# Nanobody design review: UPF0235 protein GJ688_01230

The target is the bacterial UPF0235 protein GJ688_01230.

Target sequence: MLWVQEVPGGVRFKIRVQPRASKNEVCGLLDDALKVRLTAPPVDGEANGACQAFFAKTLSLPKSQVRLVAGETSRTKTVEVIGVSKEQILKLFDSKQTSSV

Starting nanobody, numbered sequentially along the chain: ELQLVESGGGLVQAGGSLTVSCAASGFTVDDYLMGWSRQAPGKERELVAGIIPGGFTFYADTVKGRFTISRDNAKNTLYLQMNSLKPEDTAMYYCARLTVASLLGTGYAYWGQGTQVTVSG

This is the structural model for those sequences.
Amino acid sequence: MLWVQEVPGGVRFKIRVQPRASKNEVCGLLDDALKVRLTAPPVDGEANGACQAFFAKTLSLPKSQVRLVAGETSRTKTVEVIGVSKEQILKLFDSKQTSSV
Amino acid sequence: ELQLVESGGGLVQAGGSLTVSCAASGFTVDDYLMGWSRQAPGKERELVAGIIPGGFTFYADTVKGRFTISRDNAKNTLYLQMNSLKPEDTAMYYCARLTVASLLGTGYAYWGQGTQVTVSG
Repeated sequence: MLWVQEVPGGVRFKIRVQPRASKNEVCGLLDDALKVRLTAPPVDGEANGACQAFFAKTLSLPKSQVRLVAGETSRTKTVEVIGVSKEQILKLFDSKQTSSV
Repeated sequence: ELQLVESGGGLVQAGGSLTVSCAASGFTVDDYLMGWSRQAPGKERELVAGIIPGGFTFYADTVKGRFTISRDNAKNTLYLQMNSLKPEDTAMYYCARLTVASLLGTGYAYWGQGTQVTVSG
């Protein structure tokens, strides 16, 4: 299930990056991380910036509310998003963790 | 000017299929979190399906496996294919441009006028 941690004003969750894809997209879950494909090469700053931009666009938030907090040199990264709740992230990406309604 | 125009609703027998569509204007559907909500008489509006930029989709448990959301970016149009319809799927179906806040029914969203789906049987 997706690892999601509450923080002041937002959440952190894990992603697993597959680089050099044909488009940026979420592919579902891989273990405790959200699997994402990115067009950027698997080089530090470009992949990290692509992650920030992708999630800011996906969640309709300013880029300043999305940042990497771990895994800058790893394909497994931790993303922090301010202005969202754990329930919102789980409803979007892992609804099995939320109560059915 | 932002517009969402739903169409394709109608009367269908239980177990049947129906596709509803939503023509969007004034913005590009691929740039936004888009979804379908429904409201049955006497019930609160329920988000049944959504699609994010890049094409990842998510569904309410009540429709998972039966409904498919998709979009045609060339036509700037959103679709909901509904299979194995049940009487409890009877509702007014609304196309929506969403935010993460509106996923829980508390935030702002742009809505169309809706298209009625009625499932008999």

All structures and outcomes here are computed rather than measured, and may not reflect real binding.

## CDR2, CDR3 and the edge of CDR1

Step 1 makes G54R in the binder, and predicted binding is greatly weakened relative to the reference, the best design so far and here the starting one. G54 in CDR2 grazes target K23, N24 and E25, whereas the arginine variant cannot be placed reliably on the target. A long, positive side chain may find too little room here.

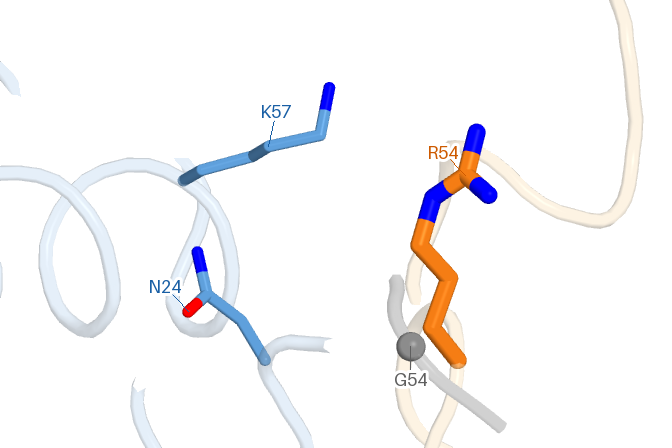
G54R beside target N24 and K57, with the old side chain gray, the new one orange and target residues blue. Each close-up shows one of several predicted models, with close polar atoms joined by dashes; only those that persist from model to model count as bonds in the text.

Step 2 combines F56L, V100A and A101D, which are predicted to destabilize the complex severely. In the reference, binder F56 rests on target V26 and F93, V100 lies against target L59, V84 and Q88, and A101 brushes that same glutamine. The variant has no dependable pose. Shrinking two hydrophobic side chains could be responsible, as could adding a charge beside them.

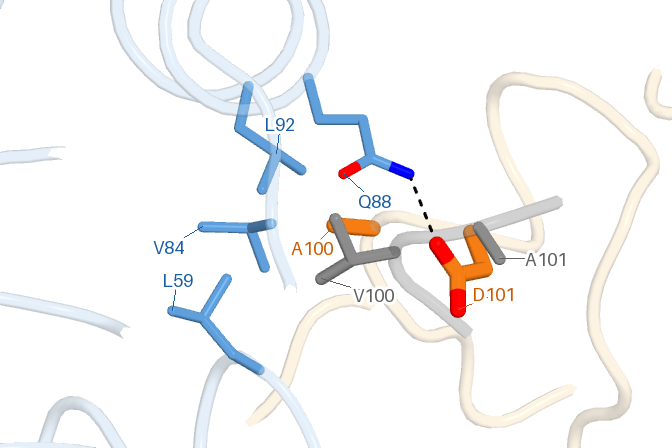
V100A and A101D with target L59, V84, Q88 and L92.

In step 3, P53Q with G54Y is expected to leave the binder far less able to bind. The P53 ring normally sits against target K57 and T58, but no convincing complex emerges for the variant. Proline restricts the backbone and glycine permits unusual angles, so replacing both may reshape CDR2.

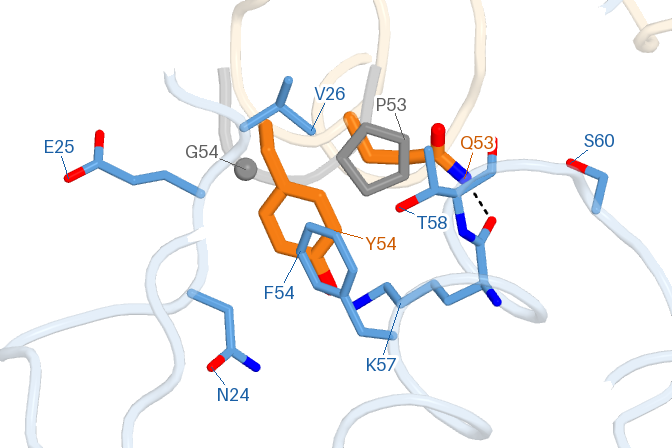
G54Y and P53Q among target residues including N24, V26, F54, K57 and T58.

Step 4 makes V29L, and predicted binding is improved relative to the reference. Neither side chain at this CDR1 position keeps steady contact with the target, so direct contacts do not explain the gain. Leucine might support the loop better from within the nanobody. V29L is carried forward.

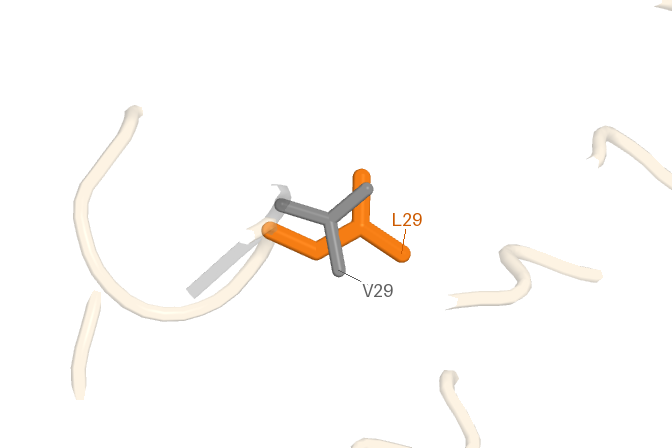
V29L, with no target residue near enough to draw.

Step 5 brings together P53Y, F58M and A101Y, which strongly destabilize the modelled complex. Binder Y53 meets target N24, F54 and K57, giving up proline's contact with T58, while M58 stays on target L92. Binder Y101 reaches target L61 and G83 and hydrogen bonds to Q65 and the G83 backbone.

However, the pose shifts: binder I52 leaves target V26, and the hydrogen bonds from binder K64 to target S95 and from the V100 backbone to target Q88 disappear. The new contacts apparently fail to repay the disruption.

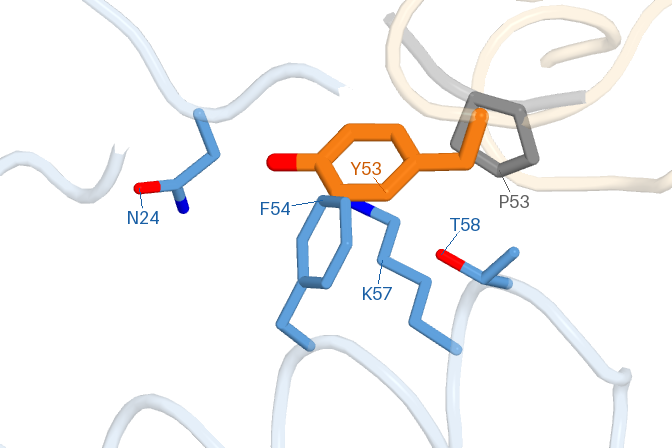
P53Y with target N24, F54, K57 and T58.

The step 6 variant, G54N with F58L, is predicted to be much less able to bind. It replaces the glycine near target N24 and the aromatic ring on target L92, and its position on the target becomes uncertain. Either a strained loop or reduced hydrophobic cover could contribute.

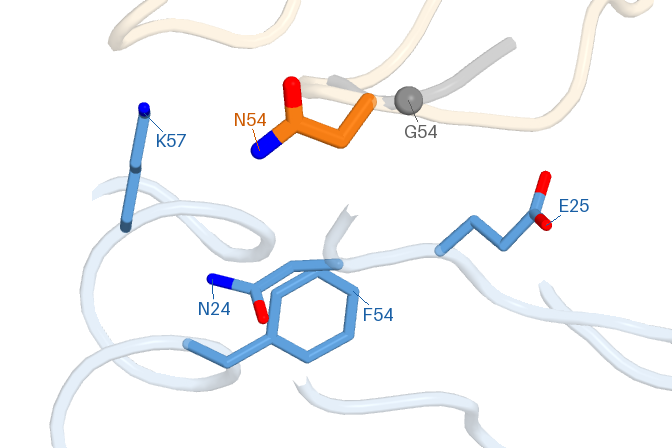
G54N with target N24, E25, F54 and K57.

## CDR3 and the target helix around Q88

Step 7 pairs A101L with L104T, and computed binding improves on the reference. Binder L101 lightly touches target G83 and V84 as well as Q88. Binder T104 keeps leucine's packing against target E87 and Q88, loses K91, and adds a hydrogen bond to Q88. A small hydroxyl-bearing side chain plausibly suits this polar stretch of helix.

Nearby, binder V100 trades packing on target V84 for L61, and its backbone hydrogen bond moves from target Q88 to the L59 backbone. Neither substitution can be credited alone, and both join the reference.

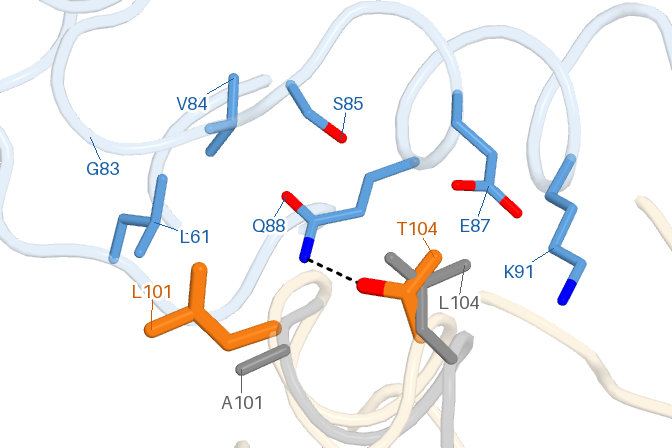
L104T and A101L with target residues including L61, V84, E87, Q88 and K91.

Step 8, L103T, is predicted to destabilize the complex. Binder L103 lies on target L92 and makes a backbone hydrogen bond to K91. Threonine touches both but loses that bond, while binder F56 gains target G28 and V100 gains target L92. The longer, fully hydrophobic leucine may seat this part of CDR3 better.

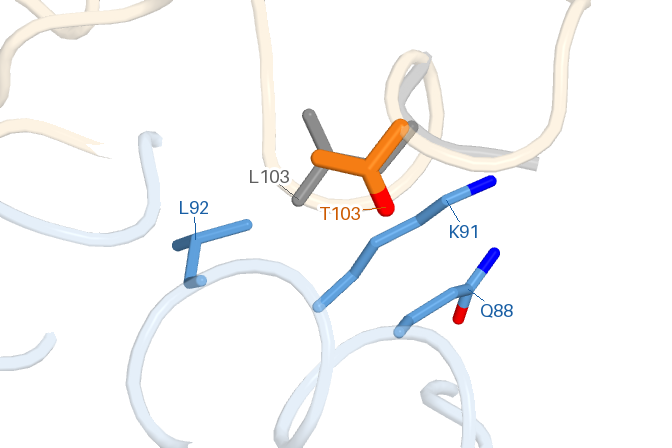
L103T with target Q88, K91 and L92.

## Both loops around target V26, L92 and F93

In step 9, F56H with T99Q is expected to leave the binder far less able to bind. Binder H56 retains target V26 and F93, adds packing on Q97, and hydrogen bonds to Q97 and the L92 backbone. Binder Q99 touches target S60 as threonine does, and V100 exchanges target Q88 for V84. These contacts do not readily explain so large a loss, though burying polar histidine on a hydrophobic patch may be costly.

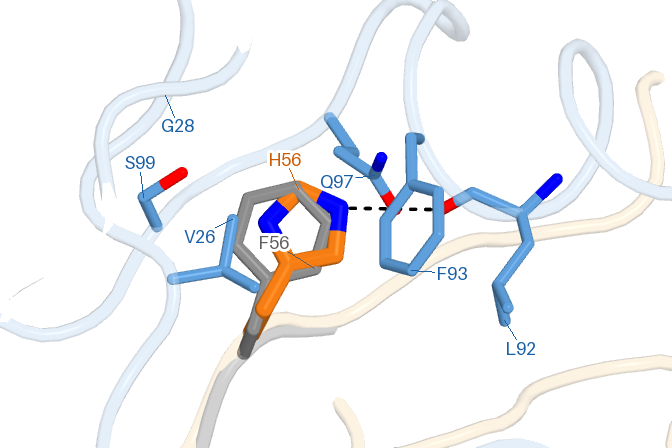
F56H with target residues including V26, L92, F93 and Q97.

Step 10 combines T99Q and L103W, which sharply destabilize the predicted complex. The original residues touch target S60 and L92 respectively, and the variant finds no trustworthy placement. Tryptophan may be too bulky against the helix, but T99Q is shared with the previous step and could contribute to both losses.

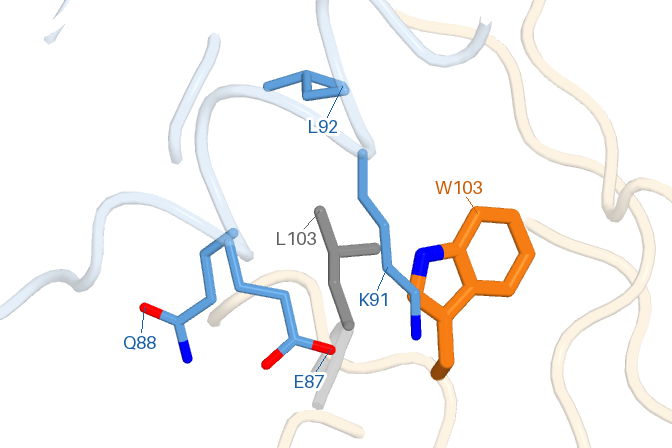
L103W laid onto the earlier design's pose, with target E87, Q88, K91 and L92.

Step 11 tests G54N alone, and predicted binding is much weaker than for the reference. Glycine's light contact with target K23, N24 and E25 again gives way to an unresolved pose, so F58L is not needed for a loss like that in step 6. With even modest asparagine poorly tolerated, the position probably needs glycine's small size or backbone freedom.

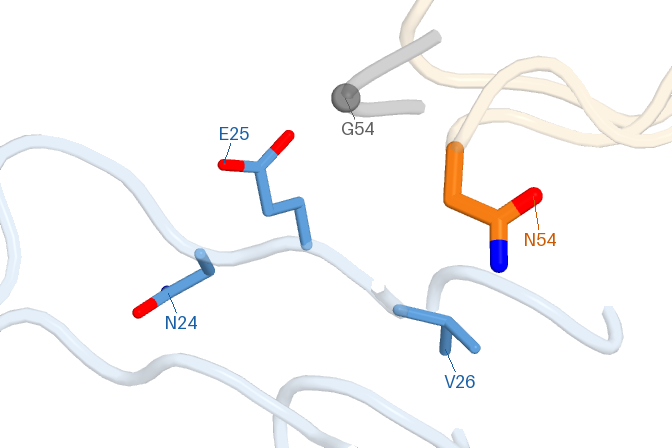
G54N with target N24, E25 and V26.

Step 12, F56W with F58W, destabilizes the modelled complex. Binder W56 keeps target V26 and F93, extends to G28 and Q97, and hydrogen bonds to the L92 backbone. Binder W58 covers target L92 as phenylalanine does. The contacts give no clear cause, although two enlarged rings so close together may fit less comfortably.

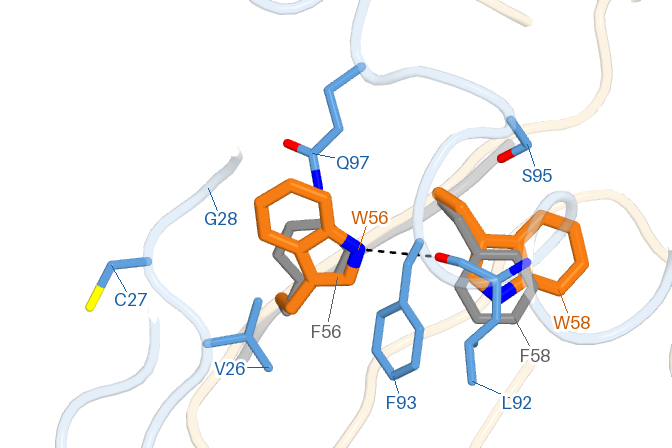
F56W and F58W with target residues including V26, G28, L92, F93 and Q97.

## The CDR3 periphery and the hydrophobic center

The step 13 variant, T106R, is expected to be about as able to bind as the reference. Neither threonine nor arginine makes lasting contact with the target, consistent with a tolerant position outside the interface. The substitution is not adopted at this step.

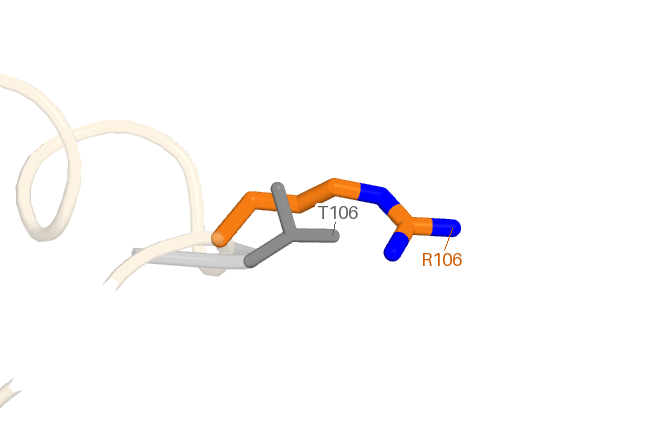
T106R, with no target residue within drawing distance.

Step 14 combines L33V, P53V and F58W, which are predicted to destabilize the complex greatly. In the reference, binder L33 skims target T58, S60 and L92, P53 meets target K57 and T58, and F58 covers target L92. The variant cannot be positioned with confidence. Every replacement of P53 accompanies a large loss, which suggests that proline matters, although none isolates it.

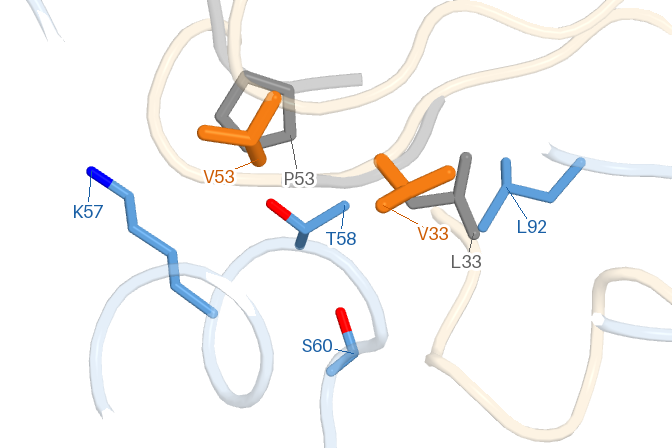
P53V and L33V laid onto the earlier design's pose, with target K57, T58, S60 and L92.

In step 15, F58M with L103F is predicted to leave the binder much less able to bind. Both original side chains press on target L92, and no reliable arrangement is found once they change. Removing a ring from CDR2 while adding one to CDR3 preserves hydrophobic character, so shape probably matters around this target leucine.

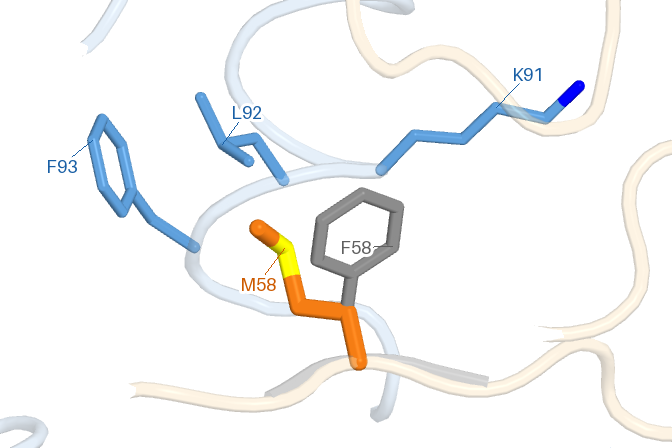
F58M laid onto the earlier design's pose, with target K91, L92 and F93.

Step 16 makes V100H, and computed binding is greatly weakened relative to the reference. Binder V100 nestles among target L59, L61 and Q88, with a hydrogen bond between its backbone and that of L59. Histidine alone is enough to leave the pose undetermined. Its larger, polar ring probably fits poorly where the two backbones approach so closely.

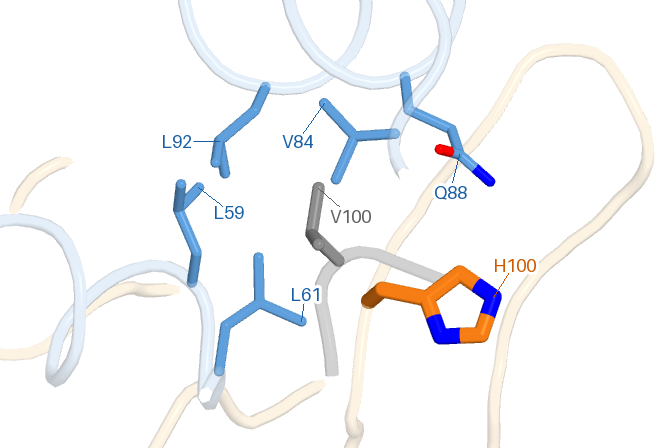
V100H with target L59, L61, V84, Q88 and L92.

Step 17 joins F56L, T99S and T104S, which destabilize the predicted complex. Binder L56 keeps target V26 and gains G28 but loses F93. Binder S99 still touches target S60, whereas S104 lets go of target E87 and Q88, hydrogen bond included. Threonine's methyl group may help hold its hydroxyl in place.

Elsewhere, binder L33, I52 and V100 gain target L92, F93 and V84 respectively, and P53 loses target K57. The cost cannot be assigned to any one substitution.

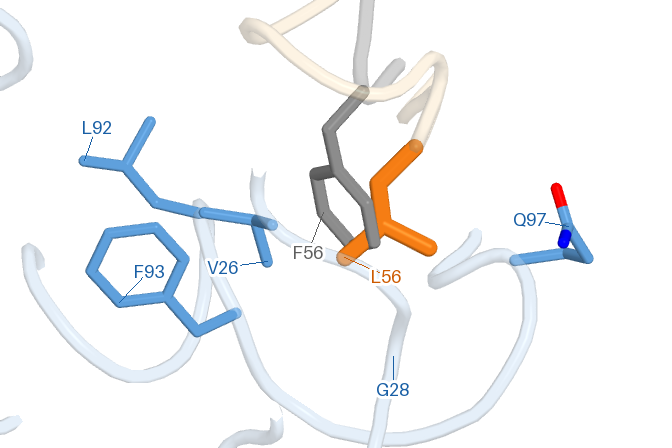
F56L with target V26, G28, L92, F93 and Q97.

The step 18 variant, with F56Y, T106R and Y108P, is expected to be better able to bind. Binder Y56 preserves the ring's packing on target V26 and F93 and adds a hydrogen bond to the F93 backbone. Binder positions 106 and 108 have no persistent target contact before or after. T106R alone makes little difference, so tyrosine is a plausible contributor, but proline could also help by shaping CDR3. All three are kept.

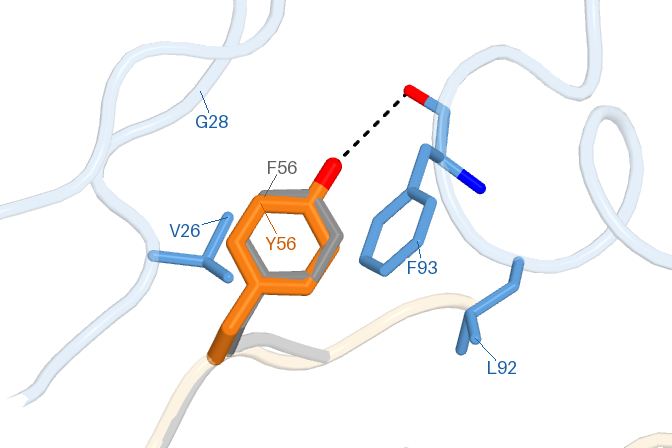
F56Y with target V26, G28, L92 and F93.

## The whole interface

The best design overall comes from step 18. It carries V29L, F56Y, A101L, L104T, T106R and Y108P, has a confidently modelled interface, and is predicted to bind far better than the starting nanobody.

Final sequence: ELQLVESGGGLVQAGGSLTVSCAASGFTLDDYLMGWSRQAPGKERELVAGIIPGGYTFYADTVKGRFTISRDNAKNTLYLQMNSLKPEDTAMYYCARLTVLSLTGRGPAYWGQGTQVTVSG

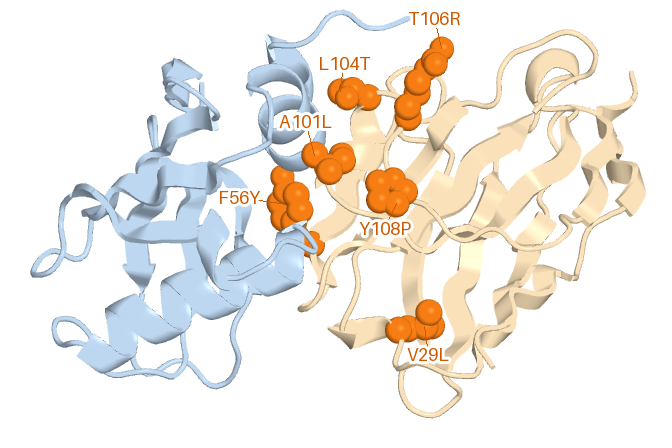
The final complex, with the target pale blue, the binder pale orange and side chains that differ from the start as orange spheres.

The predictions favor closely fitted hydrophobic cover for target V26, L92 and F93, supplied by binder I52, Y56, F58 and L103. Position 56 does best with a six-membered aromatic ring, while 58 and 103 do best as phenylalanine and leucine. CDR2 also favors glycine at 54 and probably proline at 53. The salt bridge from binder D31 to target K57 and the hydrogen bond from binder K64 to target S95 appear in both the starting and final designs, though neither position is varied.

In CDR3, the predictions favor compact valine at 100 against target L59 and L61, with threonine retained at 99 beside target S60. Leucine at 101 and threonine at 104 are favored as a pair. In the final model, L101 rests on target V84, T104 lies along target E87, Q88 and K91, and both hydrogen bond to Q88, L101 through its backbone.

The clearest things to avoid are a side chain at binder position 54, histidine at 100 and threonine at 103. Tryptophan around target L92 also fares poorly, though it appears only in combinations. Added hydrogen bonds are not enough by themselves: the predictions favor them where the existing pose and hydrophobic fit are preserved.